# Side-chain preferences of a nanobody designed against a phage related protein

The target was a phage related protein from Pseudomonadota, or possibly one domain of it: MTGGKYDDYLEQRGRLIILQQLACEFNGHMHEERIQGILDRYLISRSIEWVRTQLRKLSELGAVKLQQDGGKLIAGLTRVGRDHIERRSPLDGVAWPDDEA

The starting binder was a nanobody (VHH): QVQLQESGGGLVQPGGSLRLSCAASGFTVSRSELNWVRQAPGEGREWVSSIIGRSGDTYYADSVKGRFTIARDNVKNTLYLLMDSLKSDDTAVYYCARIRLGPSAGVVLQVSWGQGTQVTVSS

Backbone model:
């Protein structure tokens, strides 16, 4: 209905997608532009500044570790982030994974 | 395995109504994130509406809010888009899409698309 509720949904879902994709990455790390492209593929088409906001929130939660490379963010998955996507410990503001099987 | 098939599109006058259907197989609509996305000629994809798996929460793009309703029928395993007060700007191919966000380690996340159904709004 309102844009605010949908924005909250997108943020929480986007944060989950970021964690899930980091867990699939061979070296566990990903540049912000690649994260932006992945989110777009999953129907979340947002600016790089929006992506950085999600990454900083995930870092505040302890779910990712952020590094800078030439002024751009690189995110790496932590144990805290992995515990969320494996349904062991929920993170506030991150969508809960589908438990399907 | 996963299949989505849209139907119900057609030609309609401005102000008219249509109901689009998306028949699903290979997964359960009540447990999935399902989306309607449209694409007008020569334009990129535009997200229209979502219904979220177990919660059933619904979301709409500002351009369709108050005119479109997303719904699902868990018995028929079918997603719907009820479109009222149609405008020429709504002319597009409408696709249903399922996003799979399961917590499987190492599994590539997927978007499954239907073939689309044409909606044309013209006088």
């Amino acid at each position: 209905m309102t844009g605010g509720k949908y924005d909250d949904y997108l943020e929480q879902r986007g944060r989950l997608i970021i964690l899930q994709q980091l867990a699939c990455e061979f070296n566990g790390h990903m540049h912000e532009e690649r994260i932006q492209g992945i989110l777009d593929r999953y129907l979340i088409s947002r600016s790089i500044e929006w992506v950085r906001t999600q990454l900083r929130k995930l870092s505040e939660l302890g779910a990712v570790k952020l590094q800078q490379d030439g002024g751009k963010l690189i995110a790496g998955l932590t144990r805290v982030g992995r515990d969320h996507i494996e349904r062991r410990s929920p993170l506030d503001g991150v969508a809960w994974p589908d438990d399907e099987a | 395995q996963v299949q989505l098939q849209e139907s119900g599109g057609g030609l309609v006058q401005p102000g008219g109504s249509l109901r689009l259907s998306c028949a699903a197989s290979g997964f359960t609509v009540s447990r999935s994130e399902l989306n309607w996305v449209r694409q007008a000629p020569g334009e990129g994809r535009e997200w229209v509406s979502s219904i979220i798996g177990r919660s059933g929460d619904t979301y709409y793009a500002d351009s369709v809010k108050g005119r479109f309703t997303i719904a699902r029928d868990n018995v028929k395993n079918t997603l719907y888009l009820l479109m009222d007060s149609l405008k020429s700007d709504d002319t597009a191919v409408y696709y249903c899409a399922r996003i799979r966000l399961g917590p499987s380690a190492g599994v590539v996340l997927q978007v499954s698309w239907g073939q689309g159904t044409q909606v044309t709004v013209s006088s």

The site combined the target's aromatic and aliphatic residues Y6, Y9, I17, Y42 and L43 with the polar R13, Q20, Q21 and D99. Binder CDR2 and framework W47 covered target Y6 and Y9, while E33 of CDR1 paired with target R13. CDR3 lay along the target helix bearing R13 to Q21 and against target Y42 and L43. Numbering is sequential along each chain and follows no antibody scheme.

All structures were computed, and each mutation's effect was inferred from the modelled interface rather than measured. Every mutant was made from, and compared with, the best design so far, called the incumbent.

## 1. R54N

Predicted binding was essentially unchanged by R54N in CDR2, and the starting design remained the incumbent. The arginine had formed a salt bridge with target D99, whereas asparagine found no lasting partner. Elsewhere, binder E33 gained packing against target Y9, as did binder L101 against target L16. The salt bridge was perhaps of little value, or these additions offset its loss.

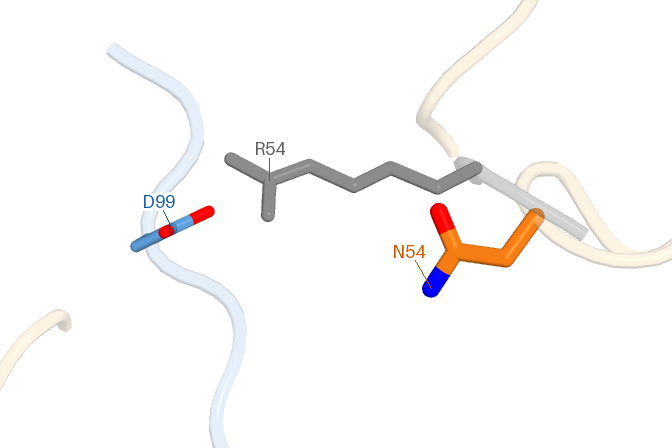
R54N beside target D99, with the old side chain in gray, the new one in orange and the target in blue. In every panel, a dashed line is a polar contact in that particular model; the text counts only contacts that most of the models share.

## 2. R54H

R54H also had a neutral predicted effect and was not kept. Histidine, shorter than arginine and mostly uncharged, gave up target D99, and the same additional packing appeared at target Y9 and L16. Neither replacement suggested that the binder needed a charge here.

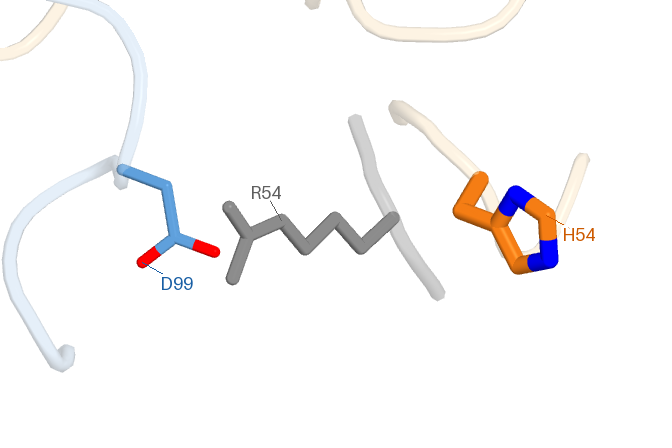
R54H shown with target D99.

## 3. Q110S

Q110S in CDR3 produced a predicted gain, and the mutant became the incumbent. Glutamine and serine both only grazed target Y42, so the contacts did not explain the result. A smaller side chain may have suited the loop's conformation.

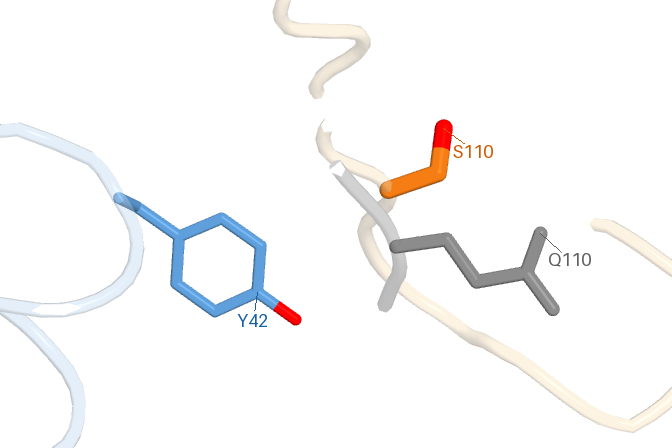
Q110S shown with target Y42.

## 4. Y59W/L101E

The Y59W/L101E mutant was a far poorer predicted binder and was discarded. In the incumbent, Y59 of CDR2 had rested against target K5 and Y6. L101 of CDR3 had packed against target R13, L16 and I17, with a backbone hydrogen bond to target D98. The mutant could not be placed reliably on the target, so its contacts were unknown. A carboxylate among nonpolar groups would be costly, and tryptophan might have been too bulky, but the two effects could not be separated.

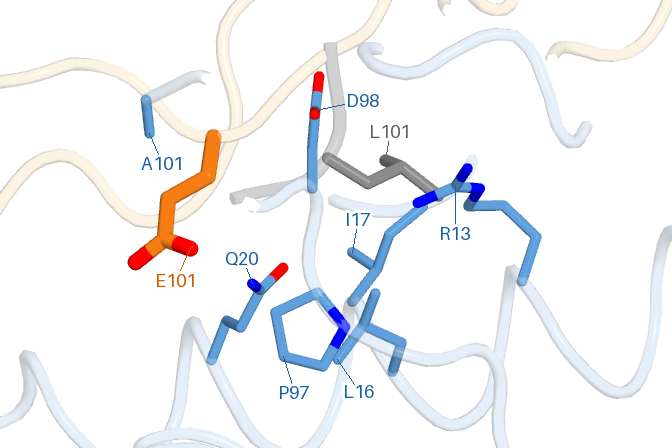
L101E among target R13, L16, I17, Q20 and D98.

## 5. P103F/L109A

P103F/L109A, both in CDR3, gave a large predicted gain, and the pair was carried forward. Proline had skimmed target R87, P97 and D98; phenylalanine made similarly faint contact with target Q20, I85, E86, R87 and P97. Alanine gave up the leucine's packing against target I17, Q20 and Q21 but kept both the packing and the backbone hydrogen bond with target Y42. Binder framework R45 acquired a salt bridge to target D40 and a hydrogen bond to its backbone.

The local contacts did not readily account for so large a gain. Removing a rigid proline or a bulky leucine may have let the loop settle differently, and neither mutation could be credited alone.

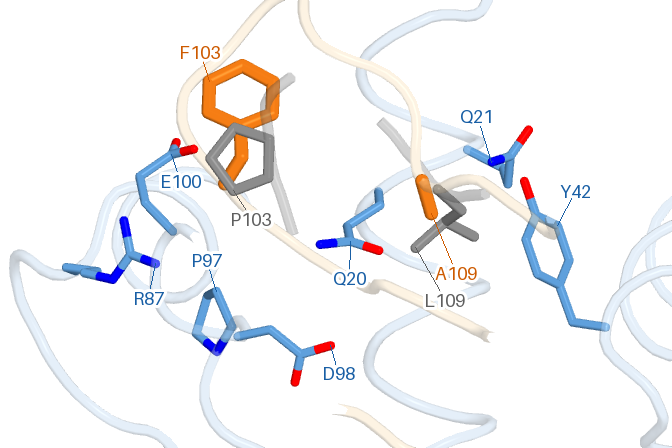
P103F/L109A with target Q20, Q21, Y42, R87, P97, D98 and E100.

## 6. Y59I/S104E

Y59I/S104E was predicted to destabilize the complex severely, and the incumbent stood. Binder Y59 had lain against target K5 and Y6, while S104 in CDR3 had no persistent contact. No dependable arrangement emerged for the mutant. Loss of the aromatic ring was one possible cause, and added negative charge on a loop near the target's acidic C-terminal tail was another.

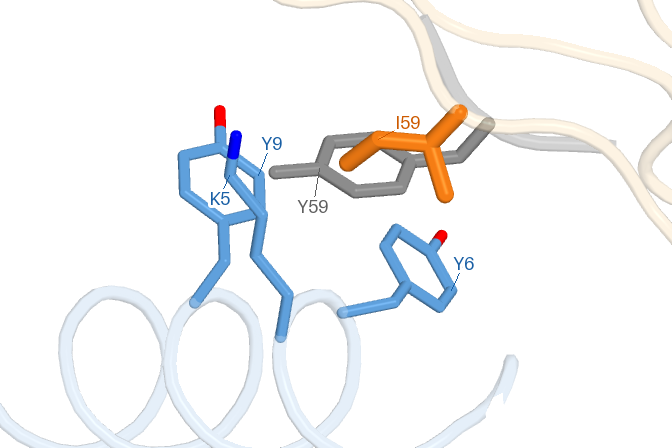
Y59I with target K5, Y6 and Y9.

## 7. L101R

L101R caused a large predicted loss and was rejected. In the incumbent, the leucine packed against target R13, L16, I17 and Y42, and its backbone hydrogen-bonded to target Q20 and D98. Arginine kept only the R13 and L16 contacts, adding a hydrogen bond to the backbone of target W96. Binder I99 lost target Y42, although binder F103 gained a backbone hydrogen bond to target R87. A long, positive side chain probably fitted badly in a largely nonpolar patch bordered by another arginine.

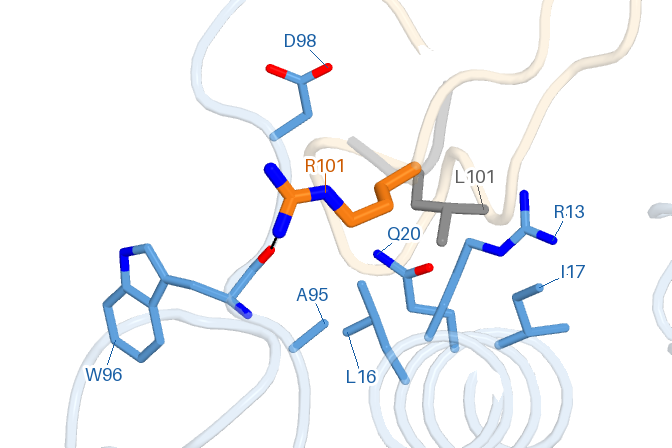
L101R with target R13, L16, I17, Q20, W96 and D98.

## 8. L101Y

Predicted binding was also sharply reduced by L101Y, which was set aside. Tyrosine touched target R13 and I17 but lacked the leucine's other packing and its backbone hydrogen bonds. The salt bridge from binder E33 to target R13 disappeared, as did the contact between binder I99 and target Y42. Since an uncharged residue also fared badly, size and shape appeared to matter here.

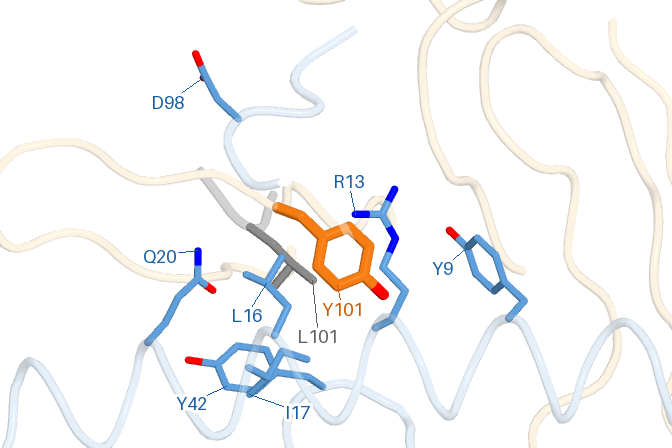
L101Y with target Y9, R13, L16, I17, Q20, Y42 and D98.

## 9. R100Y

The predicted effect of R100Y in CDR3 was positive, making this mutant the incumbent. Arginine had packed against target E100 and formed a salt bridge with it, whereas tyrosine lay against target D98. Binder R45 also lost its bonds to target D40. The gain thus came despite the loss of salt bridges. Exposed ion pairs often contribute little in water, and a rigid ring may have offered the target's tail a better surface.

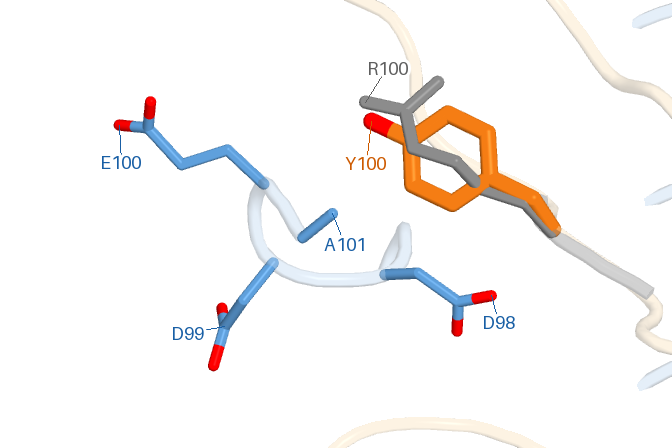
R100Y with target D98, D99, E100 and A101.

## 10. I52A

I52A in CDR2 left predicted binding about the same and was not adopted. Alanine still reached target Y9, as isoleucine had. Binder Y59, K65 and F103 gained contacts with target Y9, T2 and A23, respectively, while binder W47 lost target T2. Neighbouring residues may have compensated for the smaller side chain.

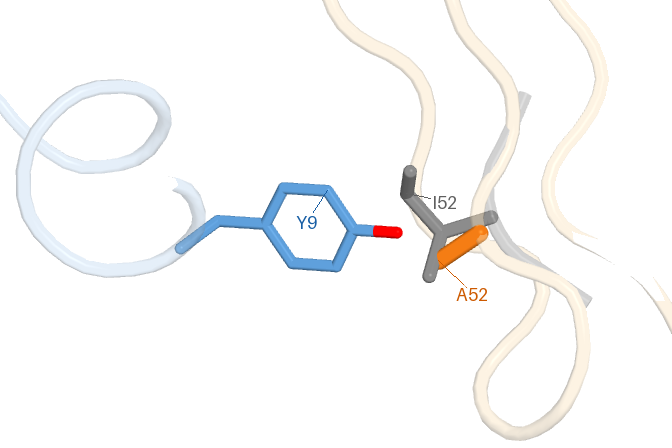
I52A shown with target Y9.

## 11. R31G

R31G in CDR1 brought neither a predicted gain nor a loss, so arginine stayed. Its salt bridge to target D99 vanished, and glycine made no stable contact in its place. As at binder position 54, an individual ion pair with this loop aspartate seemed dispensable.

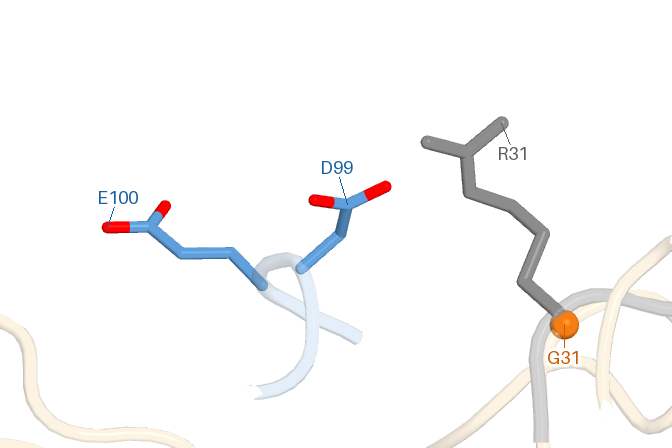
R31G with target D99 and E100.

## 12. F103T

The F103T mutant was a comparable predicted binder and did not displace the incumbent. Binder F103 by then packed against target I85 and E86, with a backbone hydrogen bond to target R87. Threonine merely brushed target Q20, I85, R87 and P97. The ring therefore seemed unnecessary, hinting that the earlier gain from P103F/L109A owed more to removing proline, shortening residue 109, or both.

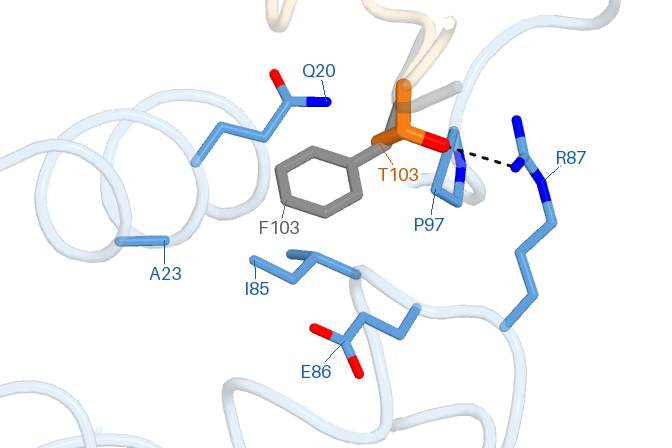
F103T with target Q20, A23, I85, E86, R87 and P97.

## 13. Y100K

Y100K led to a large predicted loss, and tyrosine was retained. Lysine preserved packing against target D98 and added target A101. Binder F103 gained target E100, and binder A105 gained target I85 and E86. However, the adjacent binder L101 lost its packing against target Y42, its backbone hydrogen bond to target Q20 and its main-chain pairing with target D98. Although lysine matched the acidic tail in charge, it apparently unsettled a more valuable neighbour.

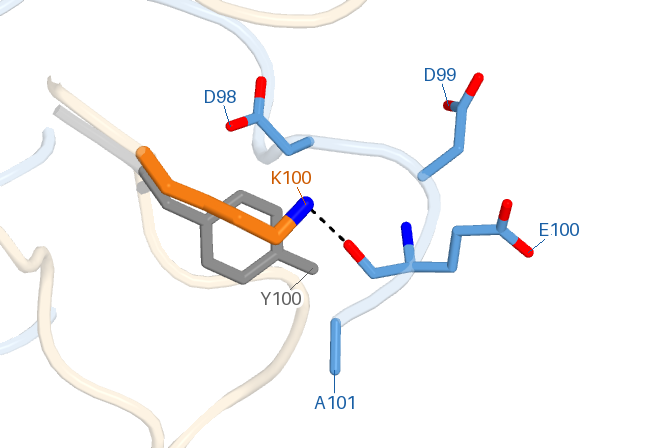
Y100K with target D98, D99, E100 and A101.

## 14. R31K/F103R

Predicted binding was effectively unchanged with R31K/F103R, and neither mutation was kept. Lysine conserved the charge at binder position 31 but not the salt bridge to target D99. Arginine at 103 exchanged the phenylalanine's packing and backbone hydrogen bond for glancing contacts with target A23, I85, R87 and E100. This agreed with the tolerance each position had shown alone.

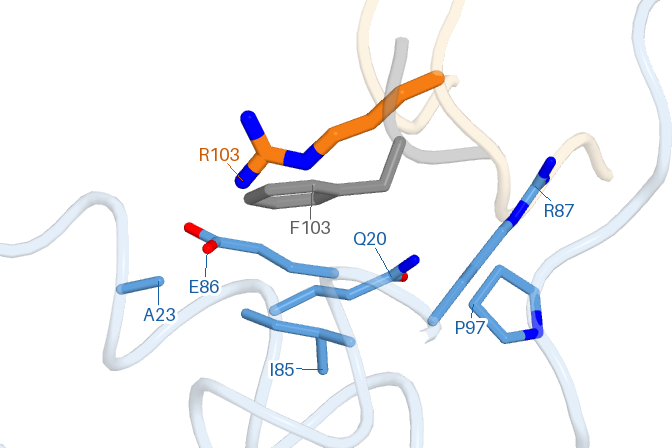
F103R with target Q20, A23, I85, E86, R87 and P97.

## 15. F103M

F103M had no appreciable predicted effect, leaving the incumbent in place. Methionine leaned on target Q20 instead of engaging target I85, E86 and R87, and binder D57 formed a salt bridge with target K5. Chemically diverse side chains thus appeared interchangeable at 103.

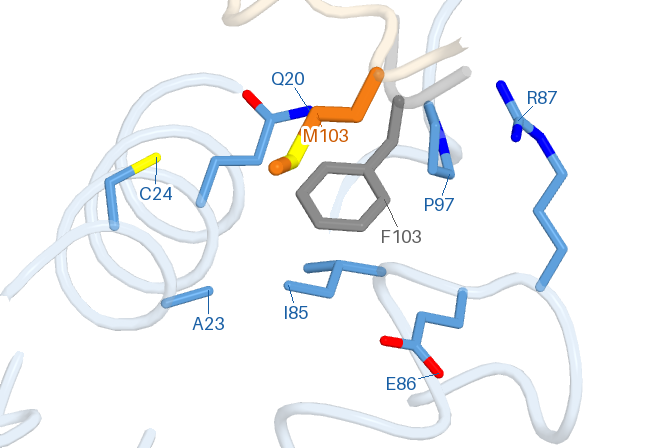
F103M with target Q20, A23, C24, I85, E86, R87 and P97.

## 16. Y59L

Y59L made a much poorer predicted binder and was dropped. Leucine retained the tyrosine's contacts with target K5 and Y6 and added target Y9. Binder R45 regained its bonds to target D40, while binder W47 lost target T2. These changes did not explain the loss, particularly as I52A had shed the same T2 contact without penalty. A flat phenol ring may have fitted against the target's lysine and tyrosine better than a branched chain. Both double mutants that replaced Y59 were consistent with this, but only Y59L isolated the position.

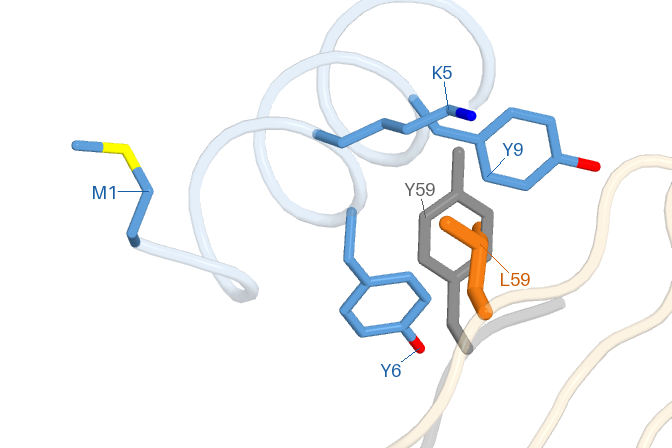
Y59L with target M1, K5, Y6 and Y9.

## 17. I99L

The predicted effect of I99L in CDR3 was strongly negative, so isoleucine stayed. It had spanned target Y42 and L43, whereas leucine reached only Y42. Binder V37, W47 and L101 also lost contact with target L43, T2 and Y42, respectively. Because the two side chains are isomers, the result pointed to shape: branching close to the backbone probably supported the surrounding packing.

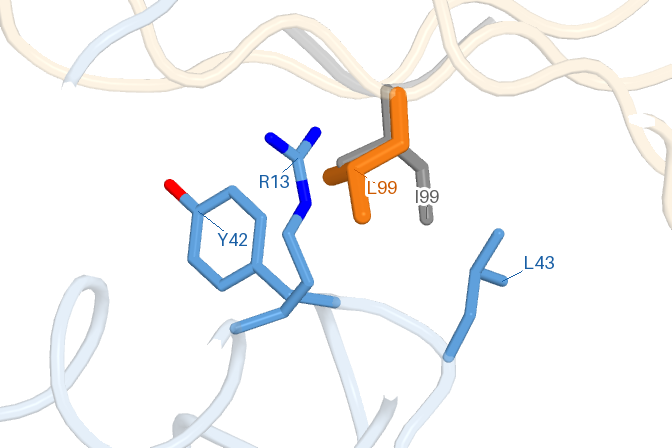
I99L with target R13, Y42 and L43.

## 18. S110G

S110G was predicted neither to stabilize nor to destabilize the complex appreciably, and serine was kept. Both residues sat at the fringe of target Y42. The benefit of Q110S therefore probably came from removing the longer side chain rather than from adding a hydroxyl.

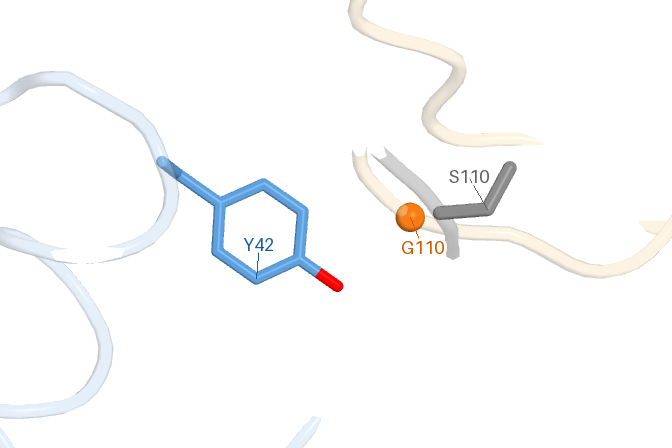
S110G shown with target Y42.

## The final design and the target's preferences

The best design carried R100Y/P103F/L109A/Q110S and was a far better predicted binder than the start, with a confidently modelled interface. Its sequence was: QVQLQESGGGLVQPGGSLRLSCAASGFTVSRSELNWVRQAPGEGREWVSSIIGRSGDTYYADSVKGRFTIARDNVKNTLYLLMDSLKSDDTAVYYCARIYLGFSAGVVASVSWGQGTQVTVSS

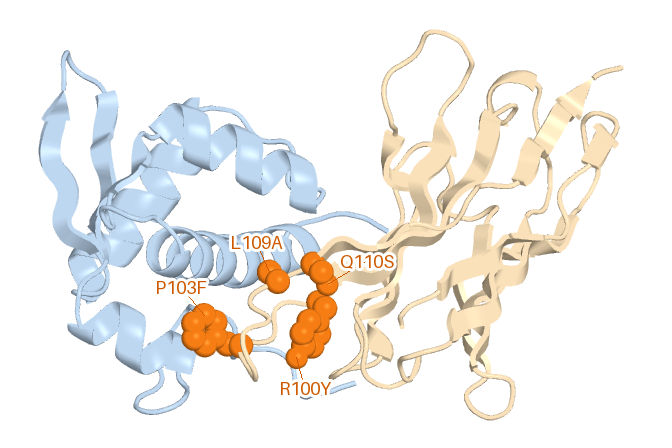
The whole final complex, with the target in pale blue, the binder in pale orange and the side chains that differ from the start as orange spheres.

The predictions favored a closely fitted core of binder side chains: isoleucine at 99 against target Y42 and L43, leucine at 101 against target R13, L16, I17 and Y42, and tyrosine at 59 against target K5 and Y6. At binder position 100, beside target D98, they preferred tyrosine to arginine or lysine. Binder E33 engaged target Y9 and R13, and binder N35, V37 and W113 surrounded target L43, but these positions were never varied.

Elsewhere in the binder, the predictions favored a small residue at 110, and alanine at 109 together with replacement of P103. Positions 31, 52 and 54 tolerated the substitutions tried, and 103 accepted threonine, methionine or arginine in place of phenylalanine. The changes to avoid were charged or aromatic residues at 101, lysine at 100, an aliphatic residue at 59 and even leucine at 99. Overall, predicted binding depended more on side-chain fit and on the backbone hydrogen bonds of binder L101 than on salt bridges to the target's acidic tail.